Designing a nanobody against a DUF1659 protein from Romboutsia

The site on this DUF1659 domain-containing protein poses a mixed chemical problem. A largely hydrophobic helix face lies beside a strand and loops with polar groups, and a binder that displaces water from those groups must make up for the hydrogen bonds they lose.

Target sequence: MAVVATKNPSGLKLRLSAGKDPETDKLIVKSRTYGNVNPSASNDALYEVGEVIFNLMDSTKFSLLEVSRVDNTVLSA

Starting nanobody: QVQLVESGGGLVQAGGSLRLSCAASGFTSSSYIVAWYRQAPGKEREWVAAINTGNGKTKYADSVKGRFTISRDNAKNTVYLQMNSLKPEDTAVYYCYVLDQGLYWGQGTQVTVSA

Predicted structure:
Amino acid sequence: MAVVATKNPSGLKLRLSAGKDPETDKLIVKSRTYGNVNPSASNDALYEVGEVIFNLMDSTKFSLLEVSRVDNTVLSA
Amino acid sequence: QVQLVESGGGLVQAGGSLRLSCAASGFTSSSYIVAWYRQAPGKEREWVAAINTGNGKTKYADSVKGRFTISRDNAKNTVYLQMNSLKPEDTAVYYCYVLDQGLYWGQGTQVTVSA
């Protein structure tokens, strides 16, 4: 039996910096994931969407660390 | 399920104005990010403008800055794109998207700017 792949909608994940913790001097990192992303969307399109979301967020204190695709492919036999 | 309906496209002379509408339904959030994209024949779809309907923040592509204005009417769940000083290079099919609920676009609305 061959394994069947079902490509469910992907997630778009932003990793954000809220600056450094003054007690530990470590970077404070927050993540936000947005669903219902076409799994075939191009990397350029996804990065652009991520930047638009970041620039329009409520907080002005964050820095954008990375934009990533979260794959939701289910494998079954 | 999110539904977006674009309207307001048409034929206009260079230097003219049009207002596009994006009526949104099917979500429970009162705050969401709407973006307008456009696609000219033979070209890739490009981002034009976006608004956060919750806080009113906007951002524009450099090619439309100063000519286009994005706005909202939260009572109607509708986002508008006011396009002024239109140029032939603005000719495209215009799509509205909701970005932070997933990516969705409909059939679009045609804008044609004649010289």

All structures and binding effects described here are computed, and none is measured. Residues are numbered sequentially along each chain, not by an antibody scheme. Every substitution is in the nanobody, and each trial is built on and compared with the best design so far.

What does aspartate do in place of Lys57? This CDR2 lysine lies against target Leu56 and hydrogen-bonds to the backbone of target Met57.

Result: The variant ranks lower, with no reliably modelled pose. Aspartate probably cannot reach or donate to that backbone, and it brings negative charge near target Asp58.

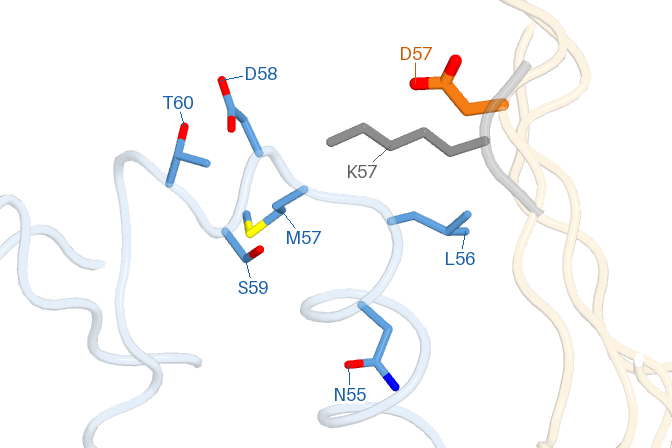
Aspartate in place of Lys57 near target Leu56, Met57 and Asp58, with the old side chain gray, the new one orange and the target's residues blue. Throughout, dashed lines are the polar contacts of just the one model drawn; the discussion ignores those that don't recur across predictions.

How about aspartate in place of Asn52, a CDR2 residue that hydrogen-bonds to the backbone of target Leu56?

Result: The modelled interaction gets weaker, and the binder's placement becomes uncertain. The shape is nearly the same, so the likely cause is trading a hydrogen-bond donor for a negative charge, again near target Asp58.

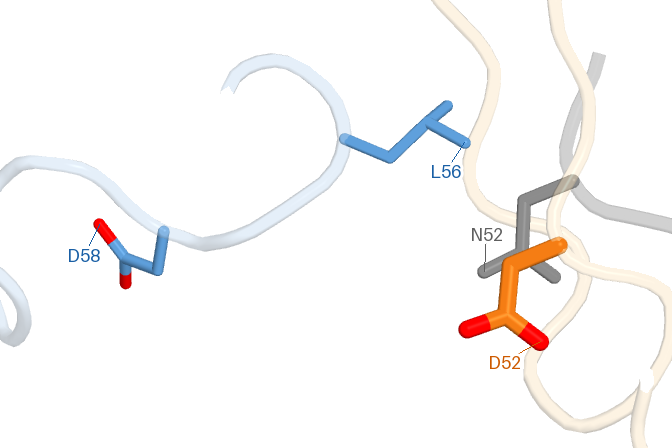
Aspartate in place of Asn52, with target Leu56 and Asp58.

What follows from proline in place of Gly102? This CDR3 glycine forms a backbone-to-backbone hydrogen bond with target Gly35.

Result: The design ranks far lower and has no dependable pose. Proline lacks an amide hydrogen and restricts the backbone, either of which could spoil pairing with the target strand.

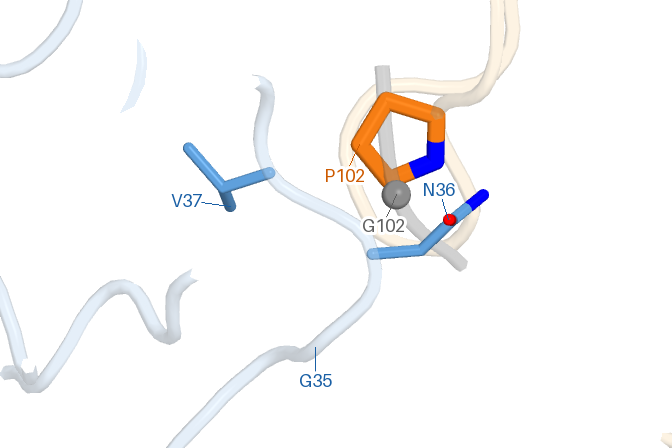
Proline in place of Gly102, laid onto the earlier design's pose beside target Gly35, Asn36 and Val37.

What is the effect of serine in place of Leu99, a CDR3 residue resting on Val49, Val52 and Ile53 of the target helix?

Result: This is predicted to diminish binding, and no clear pose emerges. Small, polar serine presumably leaves that hydrophobic patch poorly covered.

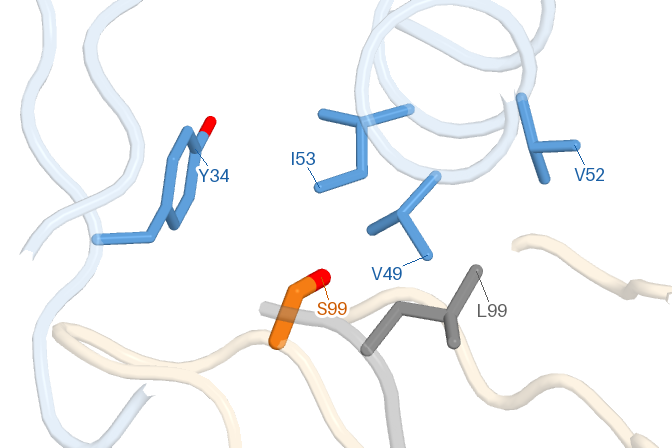
Serine in place of Leu99, with target Tyr34, Val49, Val52 and Ile53.

What about serine in place of the binder's Asn55, which hydrogen-bonds from CDR2 to target Asp58?

Result: The modelled interaction gets stronger, and Ser55 is carried forward. Serine only grazes target Asp58, so the original hydrogen bond appears dispensable. The contacts do not explain the gain.

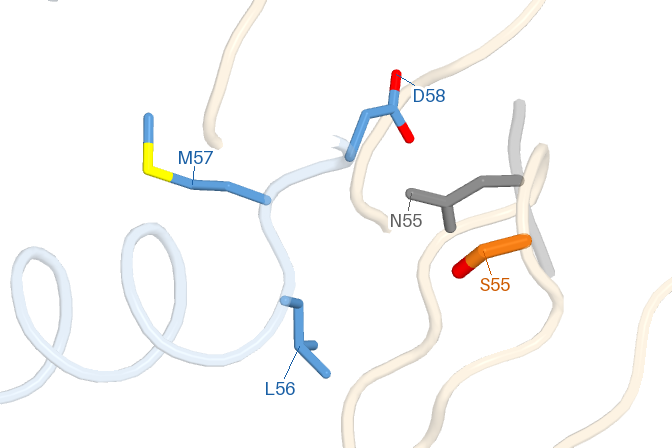
Serine in place of the binder's Asn55, with target Leu56, Met57 and Asp58.

How does isoleucine fare in place of Tyr104, a CDR3 residue in only faint contact with target Asn36?

Result: The substitution is computed to be very unfavorable, leaving the pose unresolved. So faint a contact cannot account for this; the tyrosine may instead support the shape of CDR3.

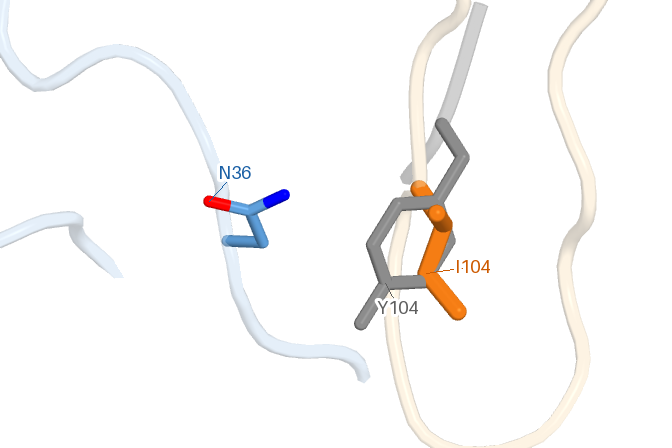
Isoleucine in place of Tyr104, with target Asn36.

What happens with methionine in place of Leu103? At this stage the CDR3 leucine leans on target Val37, while its backbone hydrogen-bonds to target Gly35 and Asn36.

Result: The variant ranks higher, and Met103 stays. It preserves those contacts and also reaches target Val49. A longer, more flexible hydrophobic chain probably fits better between the target's loop and helix.

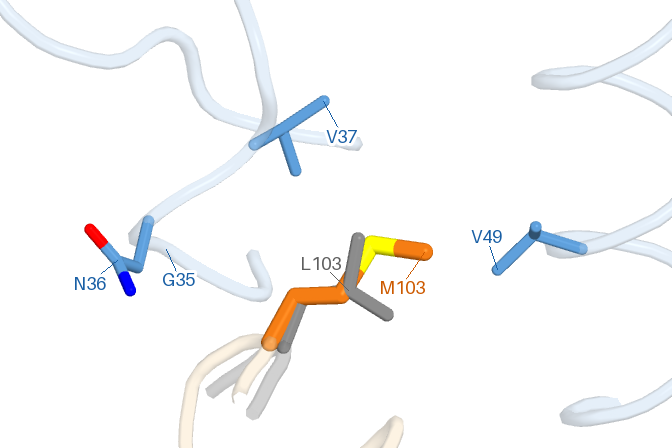
Methionine in place of Leu103, with target Gly35, Asn36, Val37 and Val49.

What does asparagine do in place of Gly102, which now just brushes target Gly35 and Asn36?

Result: It is predicted to diminish binding sharply, with no trustworthy pose. In this version of the binder, the loop may need glycine's flexibility or lack room for a side chain.

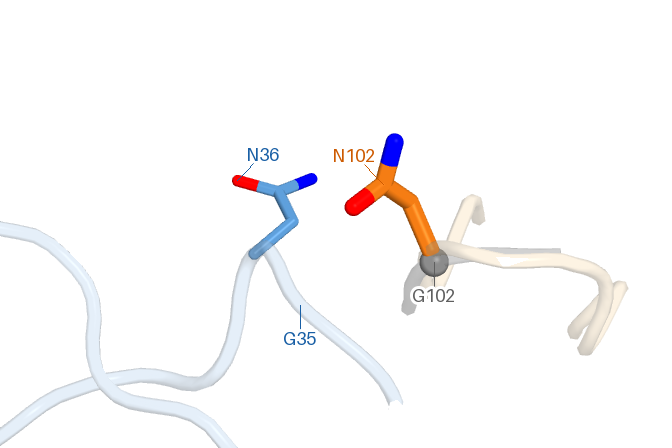
Asparagine in place of Gly102, with target Gly35 and Asn36.

What comes of combining leucine in place of Lys59, arginine in place of Tyr97 and isoleucine in place of Leu99? Lys59, in CDR2, touches target Asn55. In CDR3, Tyr97 has no consistent target contact, and Leu99 covers target Val49, Val52 and Ile53.

Result: The combination is predicted to boost binding, and all three are kept. Leu59 spreads across target Val52, Asn55 and Leu56, Arg97 skims target Val49, and Ile99 meets target Tyr34 and Ile53. Elsewhere, Lys57 gains a hydrogen bond to the backbone of target Met57, Gln101 pairs its backbone with target Gly35, and Met103 reaches target Leu12. Asn52 loses a hydrogen bond to target Asp58, and Asp100 eases away from target Tyr34. Broader hydrophobic coverage may be responsible, but no single substitution can be credited.

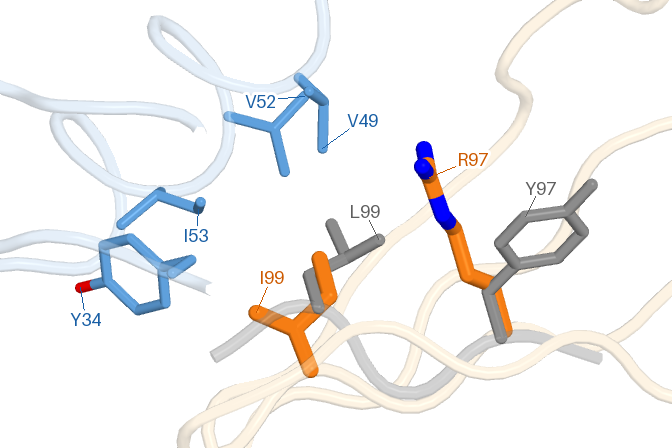
Isoleucine in place of Leu99 and arginine in place of Tyr97, with target Tyr34, Val49, Val52 and Ile53.

How about glutamate in place of Ala50, a CDR2 residue lightly touching target Val52 and Leu56?

Result: The modelled interaction gets much weaker, and the binder finds no definite position. Glutamate would probably force both bulk and charge into a tight hydrophobic space.

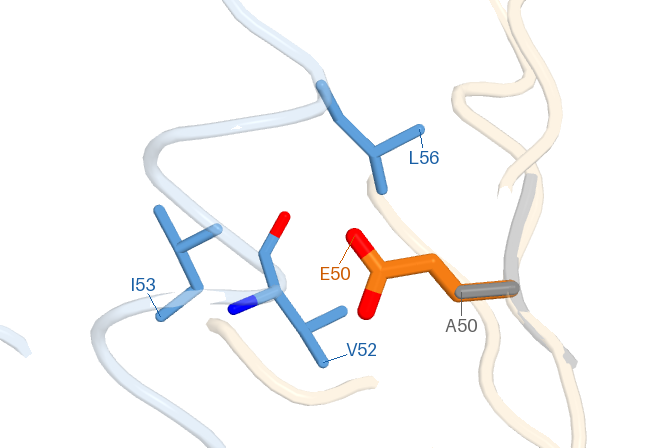
Glutamate in place of Ala50, laid onto the earlier design's pose beside target Val52, Ile53 and Leu56.

What is the effect of arginine in place of Lys57? The lysine now hydrogen-bonds to the backbone of target Asn55 and Met57 and lies along target Leu56.

Result: The ranking is essentially unchanged, so lysine remains. Arginine keeps the contacts with target Asn55 and Leu56 but drops the bond to Met57. Unlike aspartate, both are long, positive hydrogen-bond donors, which may be what suits this spot.

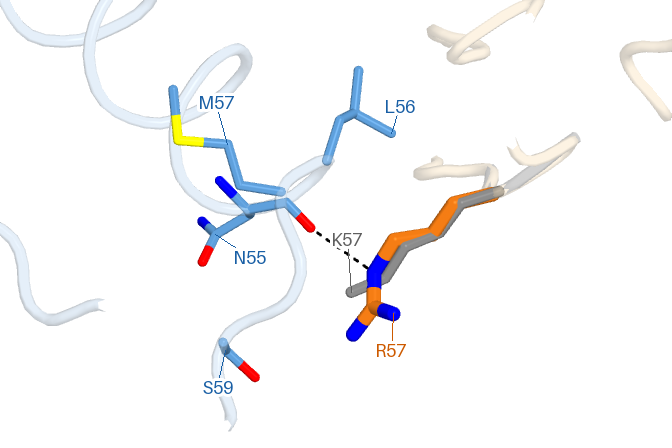
Arginine in place of Lys57, with target Asn55, Leu56 and Met57.

What happens with isoleucine in place of Leu59, threonine in place of Asp100 and asparagine in place of Gly102? Leu59 covers target Val52, Asn55 and Leu56. In CDR3, Asp100 grazes target Tyr34, and Gly102 grazes target Gly35 and Asn36.

Result: The set is computed to be favorable and is carried forward. Ile59 and Thr100 touch what their predecessors did, while Asn102 settles more fully against target Gly35 and Asn36. The same asparagine ranked far lower when tried alone on an earlier design, so its effect seems to depend on the surrounding residues. The trial does not show which substitution supplies the gain.

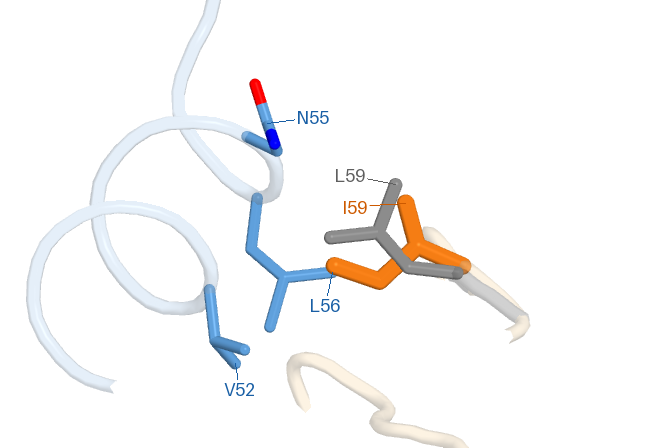
Isoleucine in place of Leu59, with target Val52, Asn55 and Leu56.

How does aspartate fare in place of Asn102, which sits against target Gly35 and Asn36?

Result: The modelled interaction is about as strong as before, and asparagine is retained. Aspartate makes the same contacts, suggesting that this position does not depend on the side-chain amide and can accept a charge.

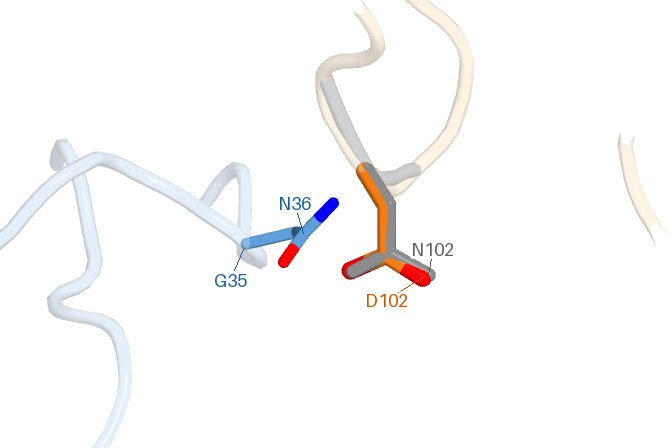
Aspartate in place of Asn102, with target Gly35 and Asn36.

What follows from lysine in place of Ile33, arginine in place of Ile59 and glutamine in place of Tyr104? Ile33, in CDR1, contacts target Ile53 and Leu56; Ile59 covers target Val52, Asn55 and Leu56; and Tyr104 brushes target Asn36.

Result: The variant ranks far lower, without a credible pose. Charges against the hydrophobic helix face are a plausible cause, but so is losing Tyr104, whose earlier replacement was also very unfavorable.

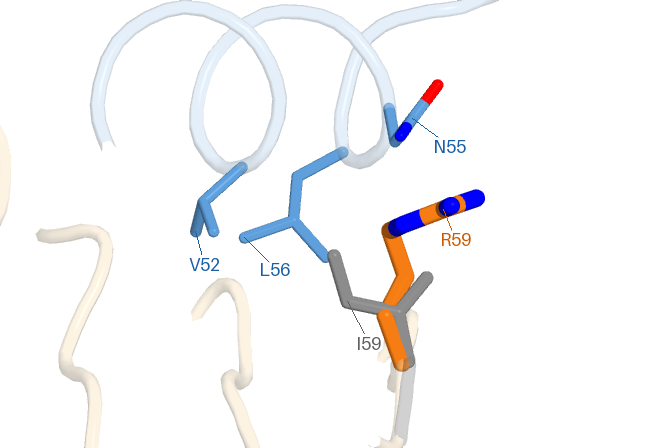
Arginine in place of Ile59, laid onto the earlier design's pose beside target Val52, Asn55 and Leu56.

What about valine in place of Ile33, aspartate in place of Thr58 and leucine in place of Ile59? Ile33 meets target Ile53 and Leu56, Thr58 in CDR2 skims target Leu56, and Ile59 spans target Val52, Asn55 and Leu56.

Result: Predicted binding hardly changes, and none is adopted. Val33 keeps target Leu56 but loses Ile53, while Asp58 and Leu59 of the binder reproduce the old contacts. The helix face seems to tolerate similar hydrophobic side chains, though opposing effects could be cancelling.

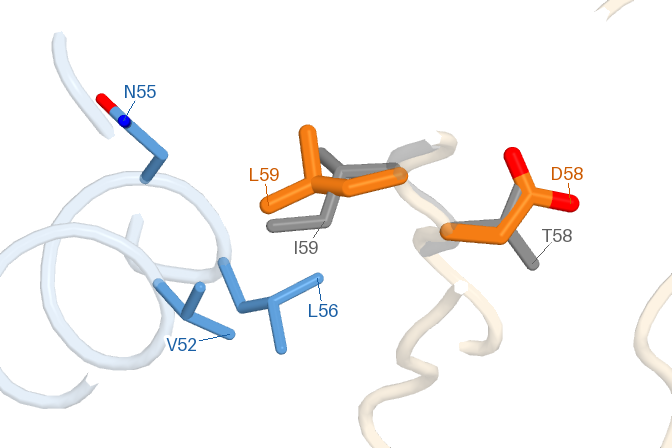
Leucine in place of Ile59 and aspartate in place of Thr58, with target Val52, Asn55 and Leu56.

What comes of lysine in place of Ile59, arginine in place of Gln101 and glycine in place of Met103? Ile59 lies on the target helix, and Gln101 in CDR3 pairs its backbone with target Gly35. Met103 contacts target Leu12, Tyr34, Val37 and Val49, with backbone hydrogen bonds to target Gly35 and Asn36.

Result: Together they are computed to be strongly unfavorable, and the pose is left in doubt. Glycine probably empties the hydrophobic pocket that methionine fills, although the other substitutions may share the blame.

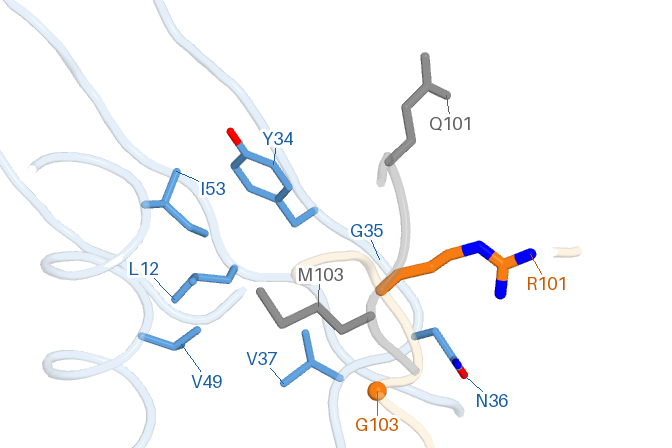
Glycine in place of Met103 and arginine in place of Gln101, laid onto the earlier design's pose near target Leu12, Tyr34, Gly35, Val37 and Val49.

What is the effect of glutamine in place of Lys57, leucine in place of Ile59 and leucine in place of Met103? Lys57 bonds to the backbone of target Asn55 and Met57, Ile59 covers target Val52, Asn55 and Leu56, and Met103 nestles among target Leu12, Tyr34, Val37 and Val49.

Result: The modelled interaction gets weaker. Gln57 loses the bond to target Met57, Leu59 loses target Val52, and Leu103 loses target Leu12 and Val37. Framework Trp47 also parts from target Glu48. Asn52 and Asn102 gain hydrogen bonds to the backbone of target Leu56 and Gly35, respectively, but these apparently fail to offset the lost contacts. The individual effects cannot be separated.

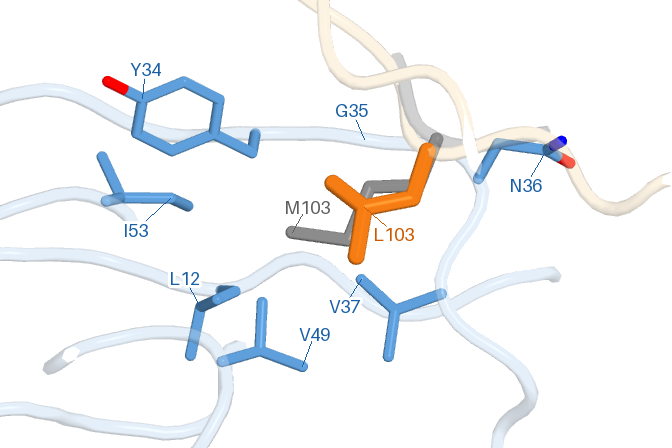
Leucine in place of Met103, with target Leu12, Tyr34, Val37 and Val49.

What does leucine do in place of Gln101, whose backbone hydrogen-bonds to that of target Gly35?

Result: The design ranks far lower and cannot be placed with confidence. Leucine has the same backbone groups, so the contacts do not explain the drop; the side chain may influence the loop's conformation.

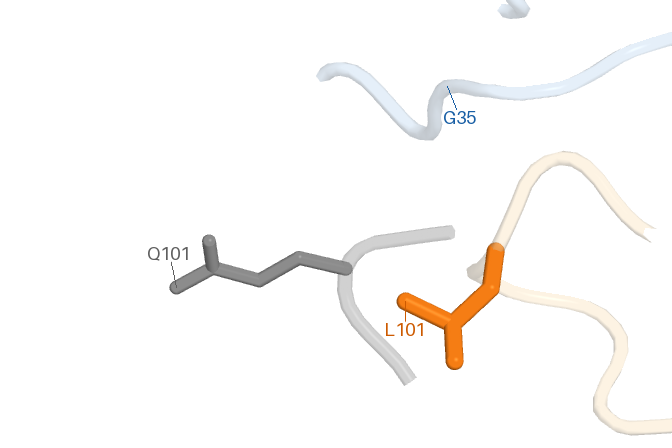
Leucine in place of Gln101, laid onto the earlier design's pose beside target Gly35.

The overall best is the design from the trial that introduces Ile59, Thr100 and Asn102, which also carries Ser55, Arg97, Ile99 and Met103. It ranks far higher than the starting nanobody, and its interface is predicted with confidence.

Final sequence: QVQLVESGGGLVQAGGSLRLSCAASGFTSSSYIVAWYRQAPGKEREWVAAINTGSGKTIYADSVKGRFTISRDNAKNTVYLQMNSLKPEDTAVYYCRVITQNMYWGQGTQVTVSA

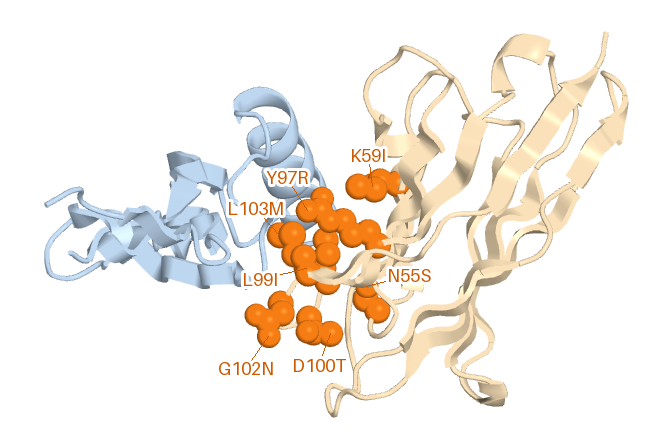
The whole final complex, with the target pale blue, the binder pale orange and side chains that differ from the start as orange spheres.

For this target, the predictions favor hydrophobic coverage of the helix together with backbone pairing along the strand. The binder's Ile33, Trp47, Ile59 and Ile99 cover target Val52, Ile53 and Leu56. Methionine at binder position 103 reaches target Leu12, Tyr34, Val37 and Val49, while its backbone and that of Gln101 pair with target Gly35. Near the end of the target helix, the predictions prefer lysine or arginine at binder position 57, neutral asparagine at 52 and serine at 55. Position 102 accepts asparagine or aspartate, though only in the later designs.

The predictions argue against acidic residues at binder positions 50, 52 and 57, a small polar residue at 99 and proline at 102. They also favor keeping Gln101 and Tyr104, whose side chains seem to matter more than their target contacts suggest.